# Side-chain replacements in a minibinder against a C1q domain-containing protein

The target was a C1q domain-containing protein from Myida.

Target sequence: MFKCSTLVMLASVMSGIQAFLLDDNSLQNLINLISAEKKMRAQVEADIRELDQNIKNLQNDHTISLCKCPATGVIAFSASLTNDISNFGSLQPLVFDHVTTNVGGAYDARHGTFRVPVTGVYQFTVSAQQGTATTWIGLELVVDGQAIARVKTGDNGYYNQATNVVSARVTSGSDVWVRHMTVSDNNRVVGDGGFFTSFSGYLISAD

Starting binder sequence: LKEELRRLAEILERREEALIEKIEKIIRKAREAGDEESYDKAMDKYMAYTRMMGKIFRQIAELIAQ

Folding the sequences together gives this model.
Amino acid sequence: MFKCSTLVMLASVMSGIQAFLLDDNSLQNLINLISAEKKMRAQVEADIRELDQNIKNLQNDHTISLCKCPATGVIAFSASLTNDISNFGSLQPLVFDHVTTNVGGAYDARHGTFRVPVTGVYQFTVSAQQGTATTWIGLELVVDGQAIARVKTGDNGYYNQATNVVSARVTSGSDVWVRHMTVSDNNRVVGDGGFFTSFSGYLISAD
Amino acid sequence: LKEELRRLAEILERREEALIEKIEKIIRKAREAGDEESYDKAMDKYMAYTRMMGKIFRQIAELIAQ
């Protein structure tokens, strides 16, 4: 029976792949990428442990600092992609850099995240225009990493547009963003100067 | 080969999800603490790791398609 260690499972599969001994730069490139992932994973795990300690030290010195947004009544954002993006990674965030609306200042174009300033019910929209020569694209809208909506579009002969809309109660301090889904696909989303692939939202009602 | 590559992708998907969940916990902690520096660093780790995993999954898909 296979043991629960993912490292043992990974080693077993890689041994099987190595047995094919292909004179193929692509297979060697895959092997090199897997080795690099092991190193990056170890470094990321060490870094997040250090960040966890830094956060704990900060909490010992003061109360939790929350954005105490003024009760202005309007919170809304709208952003799109300036440039096409292709070759998305699994779970890779999309950074909508073409900001047309940011009332309340809660959309962070540097990371492509909406940082929820007040607890309440919001409406969010994600729209994807799939480029040609792509089999399909799957994106998901997430709140703190939990999917609340998905959009999928595909037809490798022509441009296609798909949109999904969701209303959800979200808590102040949460992050909302759009990311690529965890599947292998041949993908490109259209930017083309803005207004095609987009992410928007607004507060319907504060708690 | 294709079967082994599909198994590899499944293992790597679980492996990625596990690390992303850990990073997302740190992002939430940093946000709740008002620690913008730790928040930014954690988001940068998330983006860098997912970009690497994307290269890997793309390479697997190309090899399966051969």

All complexes were modelled, and the binding outcomes drawn from them were predictions, not measurements.

## Step 1: E24Y, E32D, Y49L, I60T

With E24Y, E32D, Y49L and I60T, the binder was predicted to bind worse than the starting design, which remained the current lead. In helix 1, Y24 traded a salt bridge to target R179 for a hydrogen bond and contact with target W177, while D32 stayed peripheral. In helix 2, L49 lost tyrosine's hydrogen bonds to target E37 and R41, and T60 hardly reached target L30. These helix 2 losses may have outweighed the new packing.

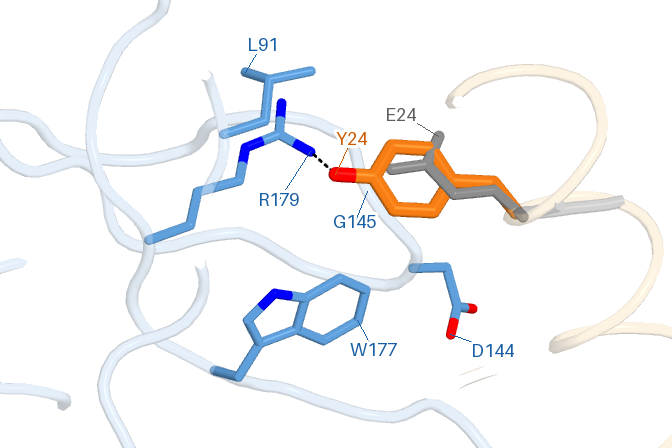
E24Y, with the old side chain in gray, the new one in orange, and target G145, W177 and R179 in blue. Only one of the repeated predictions is pictured each time, with dashes for its possible hydrogen bonds; the text follows the consensus of the predictions, so the two can differ.

## Step 2: E4V, L8W, I26W, E36W

E4V, L8W, I26W and E36W were together inferior by the score and were dropped. In helix 1, V4 and W8 left target I17, with W8 spreading toward target L7, L30 and I34, and W26 reached target V44 and I48. W36 gave up a salt bridge to target R115. Binder L1 and R7 also lost contacts, suggesting that the bulky rings displaced the N-terminal end.

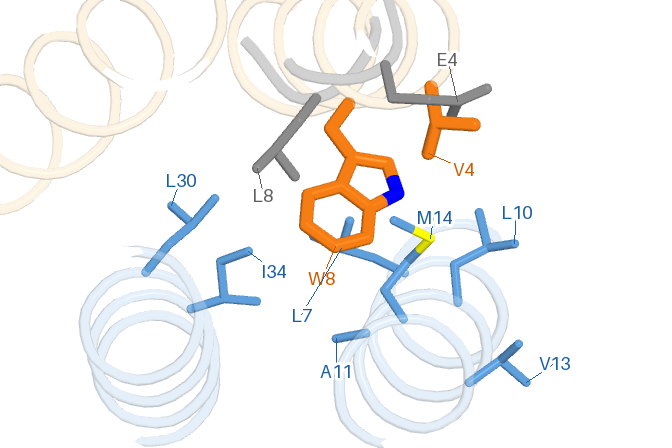
L8W and E4V near target L10, M14, L30 and I34.

## Step 3: R7A, S38R, Y46H, R58K

R7A, S38R, Y46H and R58K left predicted binding about the same, so the current lead stood. R38, early in helix 2, added contact with target L51 but approached the like charge of target K56. H46 kept target P93 while losing W177 and R179, A7 only grazed target V13, and K58 lost a hydrogen bond to target N186. The contacts did not explain why these losses cost so little.

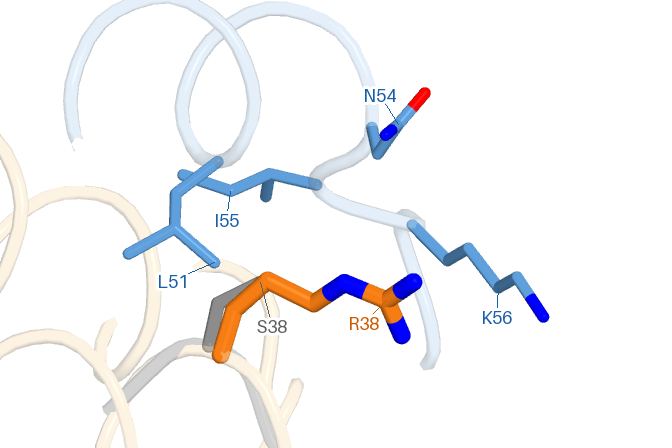
S38R beside target L51, I55 and K56.

## Step 4: L19F, I26T, M43F, T50S

The design carrying L19F, I26T, M43F and T50S was predicted to bind better and became the current lead. In helix 1, F19 covered the same target R41, V44 and E45 as leucine had, and T26 hydrogen-bonded to target D52. In helix 2, F43 extended from target H111 to P93 and V95, and S50 formed a backbone hydrogen bond with target S90. Broader aromatic packing or the new polar contacts could have helped.

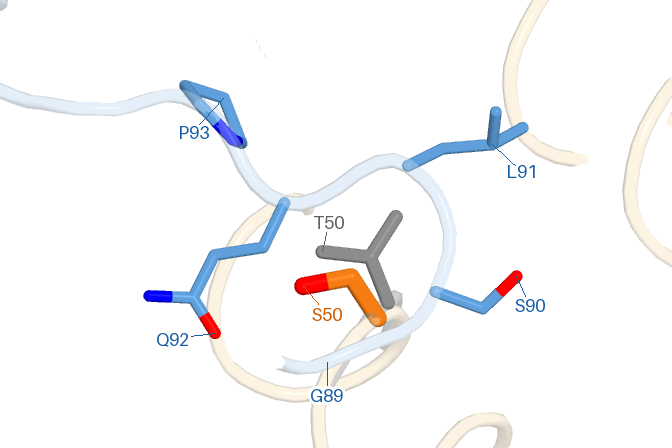
T50S beside target G89, S90 and Q92.

## Step 5: L1F, I11L, I56K, R58Q

L1F, I11L, I56K and R58Q gave a design predicted to bind far worse, and it was set aside. Near the N-terminus, F1 and L11 added contacts with target L21 and L10, respectively. In helix 2, K56 kept target L33 but lost I34 and E37, and Q58 moved its hydrogen bond from the backbone of target F88 to N87. A charge placed against hydrophobic target L33 and I34 was a plausible cause, though it was not tested alone.

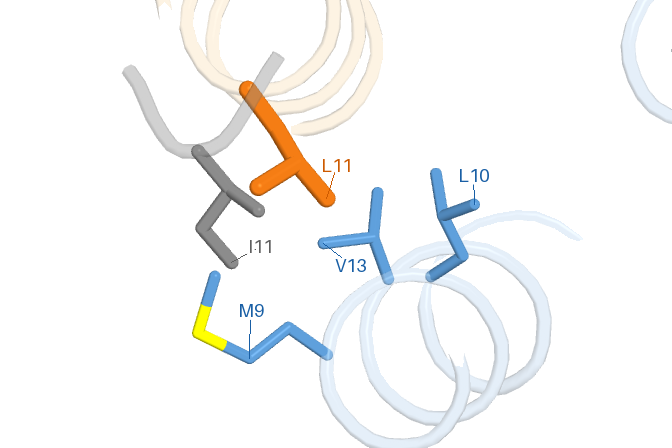
I11L with target M9, L10 and V13.

## Step 6: K55R, L63F

K55R and L63F were about level with the current lead by the score and were not kept. Both preserved the character of their helix 2 sites. R55, like lysine, only brushed target L33, and F63 lay against target S26, L27 and L30 as leucine had. That patch apparently accepted either hydrophobic side chain.

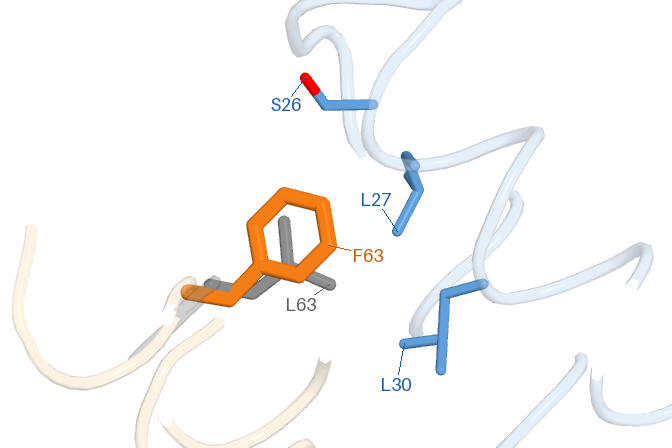
L63F with target S26, L27 and L30.

## Step 7: F19D, S38A, D40A, F43V

The combination of F19D, S38A, D40A and F43V was far inferior by the score and was discarded. The binder could not be placed reliably, so its new contacts were unknown. Previously, F19 had rested on target V44 and E45, S38 had touched target I55, D40 had hydrogen-bonded to target H111, and F43 had covered target P93. Removing both rings and putting an acid near target E45 may have undermined both binder helices.

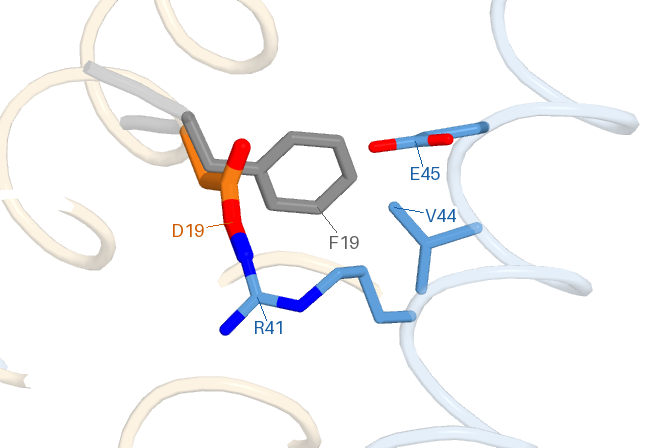
F19D with target R41, V44 and E45.

## Step 8: F57A, A61E

After F57A and A61E, the binder was predicted to bind worse, and neither was retained. Late in helix 2, A57 touched target V183 in place of S90, while E61 skimmed target V183, S184 and D185. Binder F43 also slipped off target P93 and V95. The missing ring or an acid near target D185 could have been responsible.

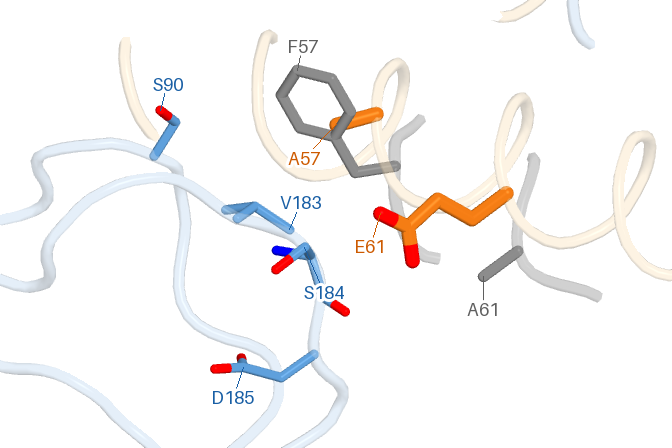
F57A and A61E near target S90, V183 and D185.

## Step 9: R28I, M47D

By the score, R28I with M47D was inferior, leaving the current lead in place. In helix 1, I28 still touched target D144. In the middle of helix 2, D47 scarcely reached target Q92 and P93, where methionine had rested. A short, charged side chain was probably a poor partner for the nonpolar proline ring, although removing a positive charge near target D144 may also have mattered.

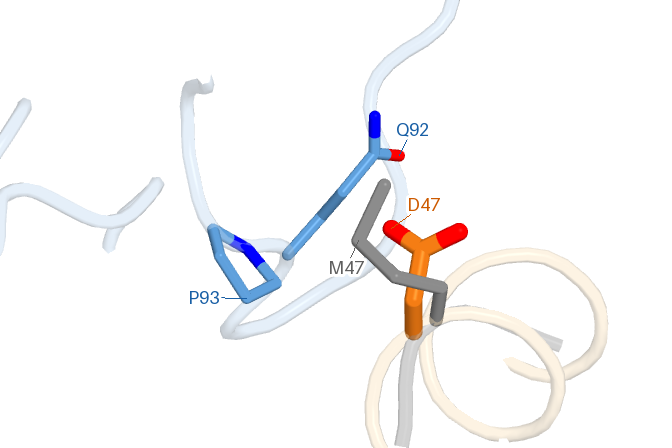
M47D beside target Q92 and P93.

## Step 10: I11H, Q59P

I11H and Q59P made little difference to predicted binding and were not adopted. H11 kept target M9, lost V13 and hydrogen-bonded to target T6. P59 gave up a hydrogen bond to target N29 and most of the contact with target L30 and L33. Proline usually disturbs a helix, so its position near the end of helix 2 may have limited the cost.

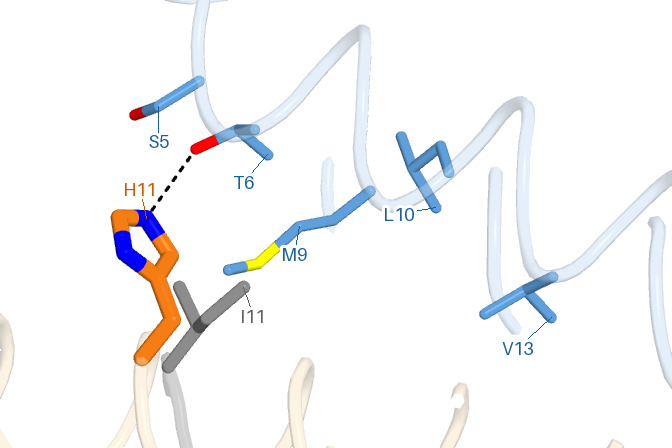
I11H near target T6, M9 and V13.

## Step 11: F19K, A48L, M52I, Q59N

The variant with F19K, A48L, M52I and Q59N was predicted to bind far worse and was dropped. K19 formed a salt bridge with target E45 but lost V44. In helix 2, L48 found no steady partner, I52 lost target A36, and N59 lost target N29 and L30. Together with step 7, this suggested that position 19 needed hydrophobic bulk more than either charge, although other replacements accompanied both changes.

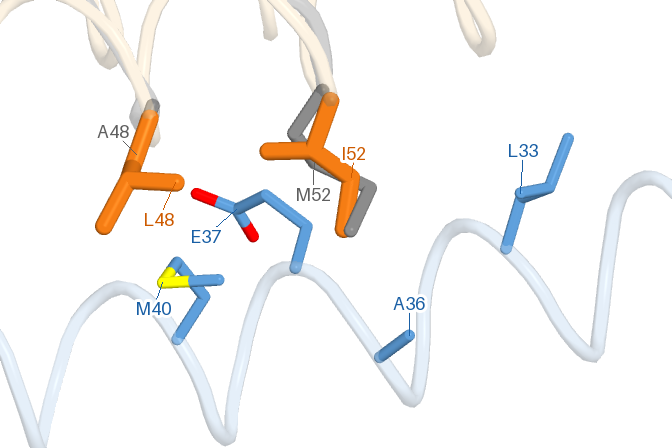
M52I and A48L near target A36, E37 and M40.

## Step 12: E16M, E36Q, A42M, Y49H

E16M, E36Q, A42M and Y49H roughly tied with the current lead by the score, so it stayed. M16 exchanged a hydrogen bond to target S90 for packing, Q36 lost the salt bridge to target R115, and M42 reached target I48. H49 kept the hydrogen bond to target E37 but not the one to R41. Added nonpolar contact may have balanced the polar losses.

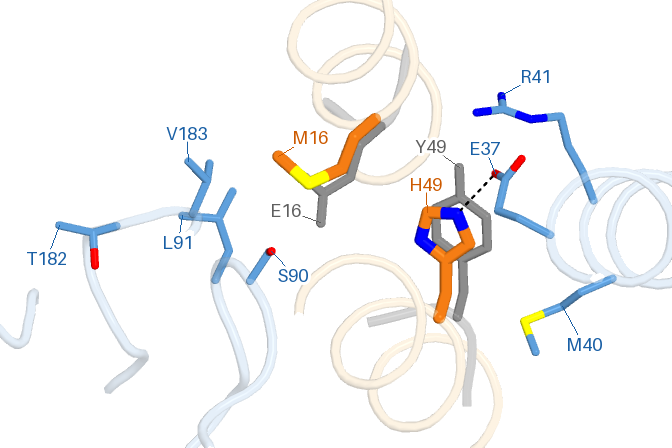
Y49H and E16M with target E37, M40, S90 and L91.

## Step 13: L5M, K29Y, M47L, R58S

L5M, K29Y, M47L and R58S proved inferior by the score and were not carried forward. In helix 1, M5 settled against target I17 and L30, while Y29 kept target I55 but lost the salt bridge to D52. In helix 2, L47 shifted from target Q92 toward V95 and H111, and S58 hydrogen-bonded to target N87 instead of the F88 backbone. Losing the long, basic side chains may have cost more than the packing returned.

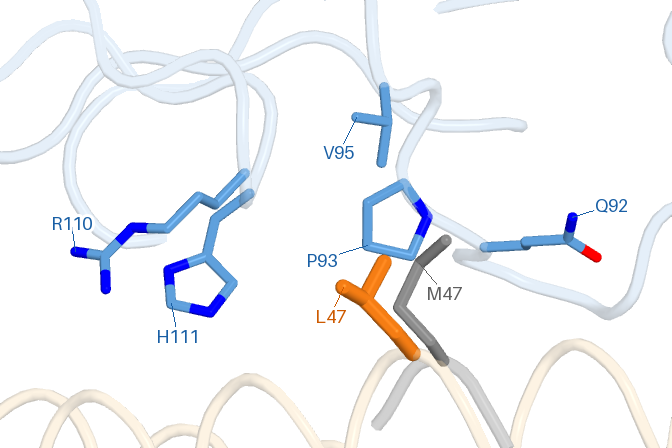
M47L among target Q92, P93, V95 and H111.

## Step 14: R7Y, Y39A, M47L, Y49W

With R7Y, Y39A, M47L and Y49W, the design was predicted to bind worse, and the current lead was unchanged. Y7 stayed on target V13. In helix 2, A39 lost contact with target H111 and R115 and the hydrogen bond to D175, and L47 lost target Q92. W49 still hydrogen-bonded to target E37, but no longer to R41. Removing Y39 was the clearest structural loss, though its effect was not isolated.

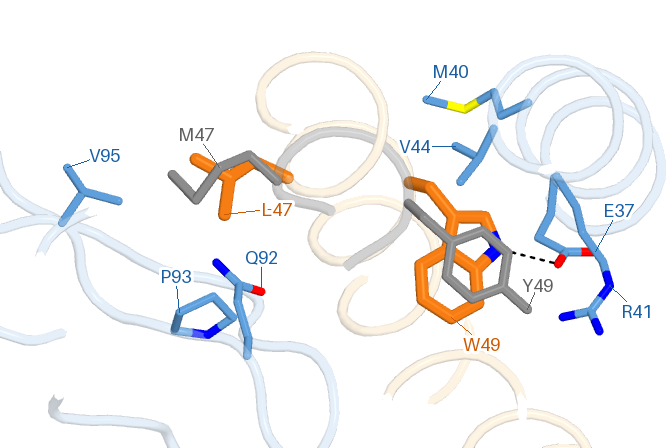
Y49W and M47L with target E37, R41, Q92 and P93.

## Step 15: T26I, S50T

T26I and S50T, both returns to starting residues, left predicted binding essentially unchanged and were not kept. I26 replaced the hydrogen bond to target D52 with hydrophobic contact to target I48 and L51. T50 retained the backbone hydrogen bond with target S90. This implied that the gain in step 4 came mainly from L19F, M43F or both.

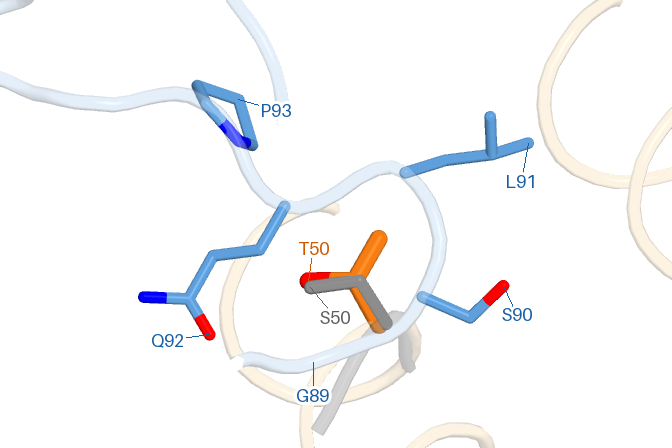
S50T beside target S90, L91 and Q92.

## Step 16: F19W, R31H, F57Y, L63N

F19W, R31H, F57Y and L63N were inferior to the current lead by the score and were set aside. In helix 1, W19 lost target V44, and H31 made a hydrogen bond to target D175 in place of a salt bridge. In helix 2, Y57 added target V183, while polar N63 hydrogen-bonded to target S26 but left L27 and L30. Reduced hydrophobic contact at binder positions 19 and 63 was one plausible explanation.

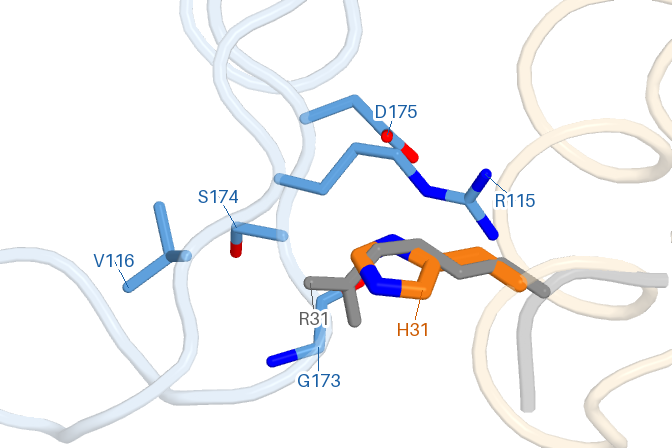
R31H near target R115, G173 and D175.

## Step 17: E24L, K45L

E24L and K45L were superior by the score, and this design became the current lead. L24 in helix 1 stayed against target W177, and L45 in helix 2 stayed against target V44 and D47, although the salt bridges to target R179 and D47 disappeared. Binder Y46 also gained contact with target W177. Leucine may have suited these partly nonpolar sites because it covered them without the cost of stripping water from a charge. Neither replacement was tested alone.

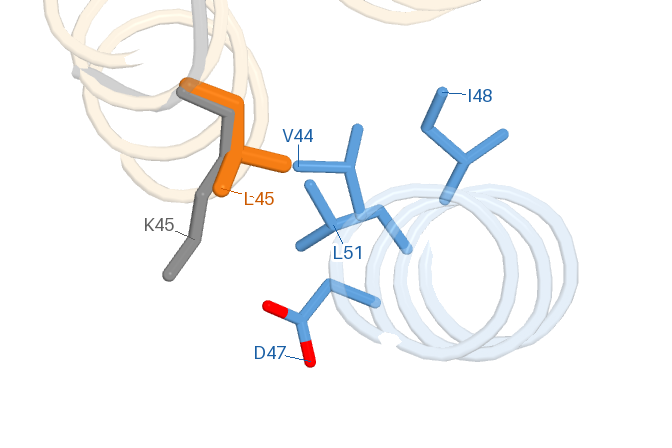
K45L near target V44, D47 and I48.

## Step 18: R51Q, Q59E

R51Q and Q59E gave a design predicted to bind about as well as the current lead, which was retained. In helix 2, Q51 remained at the fringe of target G89 and Q92. E59 lost the hydrogen bond to target N29 but touched L30 and L33. As in step 10, that bond appeared dispensable.

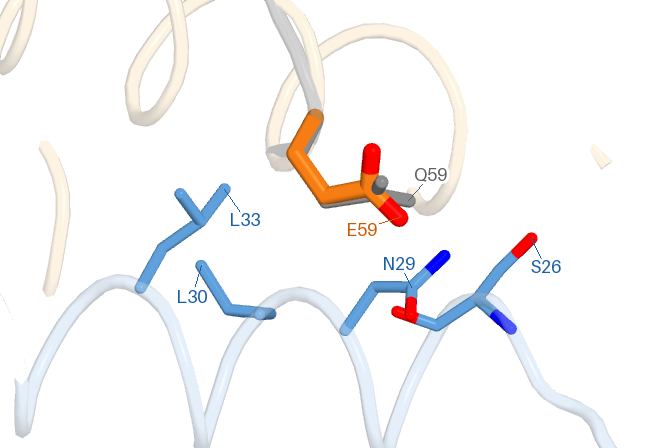
Q59E near target N29, L30 and L33.

## The resulting design and what the predictions favored

The best design came from step 17 and carried L19F, E24L, I26T, M43F, K45L and T50S. It was predicted to bind far better than the start, with a confidently modelled interface.

Final binder sequence: LKEELRRLAEILERREEAFIEKILKTIRKAREAGDEESYDKAFDLYMAYSRMMGKIFRQIAELIAQ

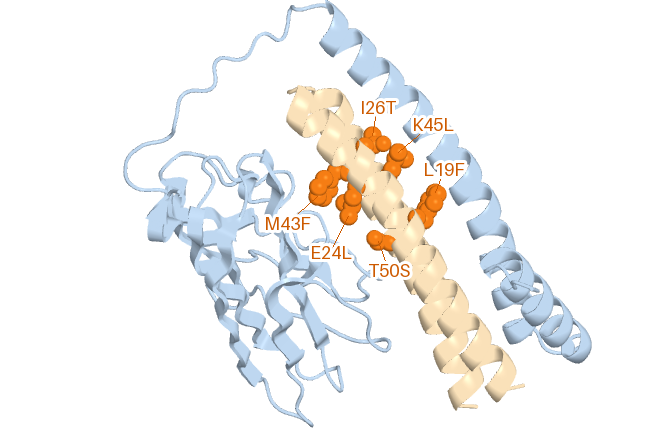
The whole final complex, with the target in pale blue, the binder in pale orange and side chains that differ from the start as orange spheres.

The predictions favored hydrophobic side chains in the middle of both binder helices: F19 and L45 against target V44, L24 against target W177, and F43 against target P93 and H111. The best design also kept nonpolar M47, I56, F57 and L63, along with tyrosines that combined packing and hydrogen bonding, Y39 at target D175 and Y49 at target E37. Binder K29 and R31 supplied salt bridges to target D52 and D175. Binder positions 26, 50, 55 and 59 were more tolerant.

The predictions disfavored designs with a charge at binder position 19, 47 or 56, with small side chains in place of the rings at 39, 43 or 57, or with added tryptophans. Because replacements came in groups, these single-position preferences remained inferences. Overall, the modelled target favored well-fitted hydrophobic contact over sheer bulk or charge in the middle of the interface.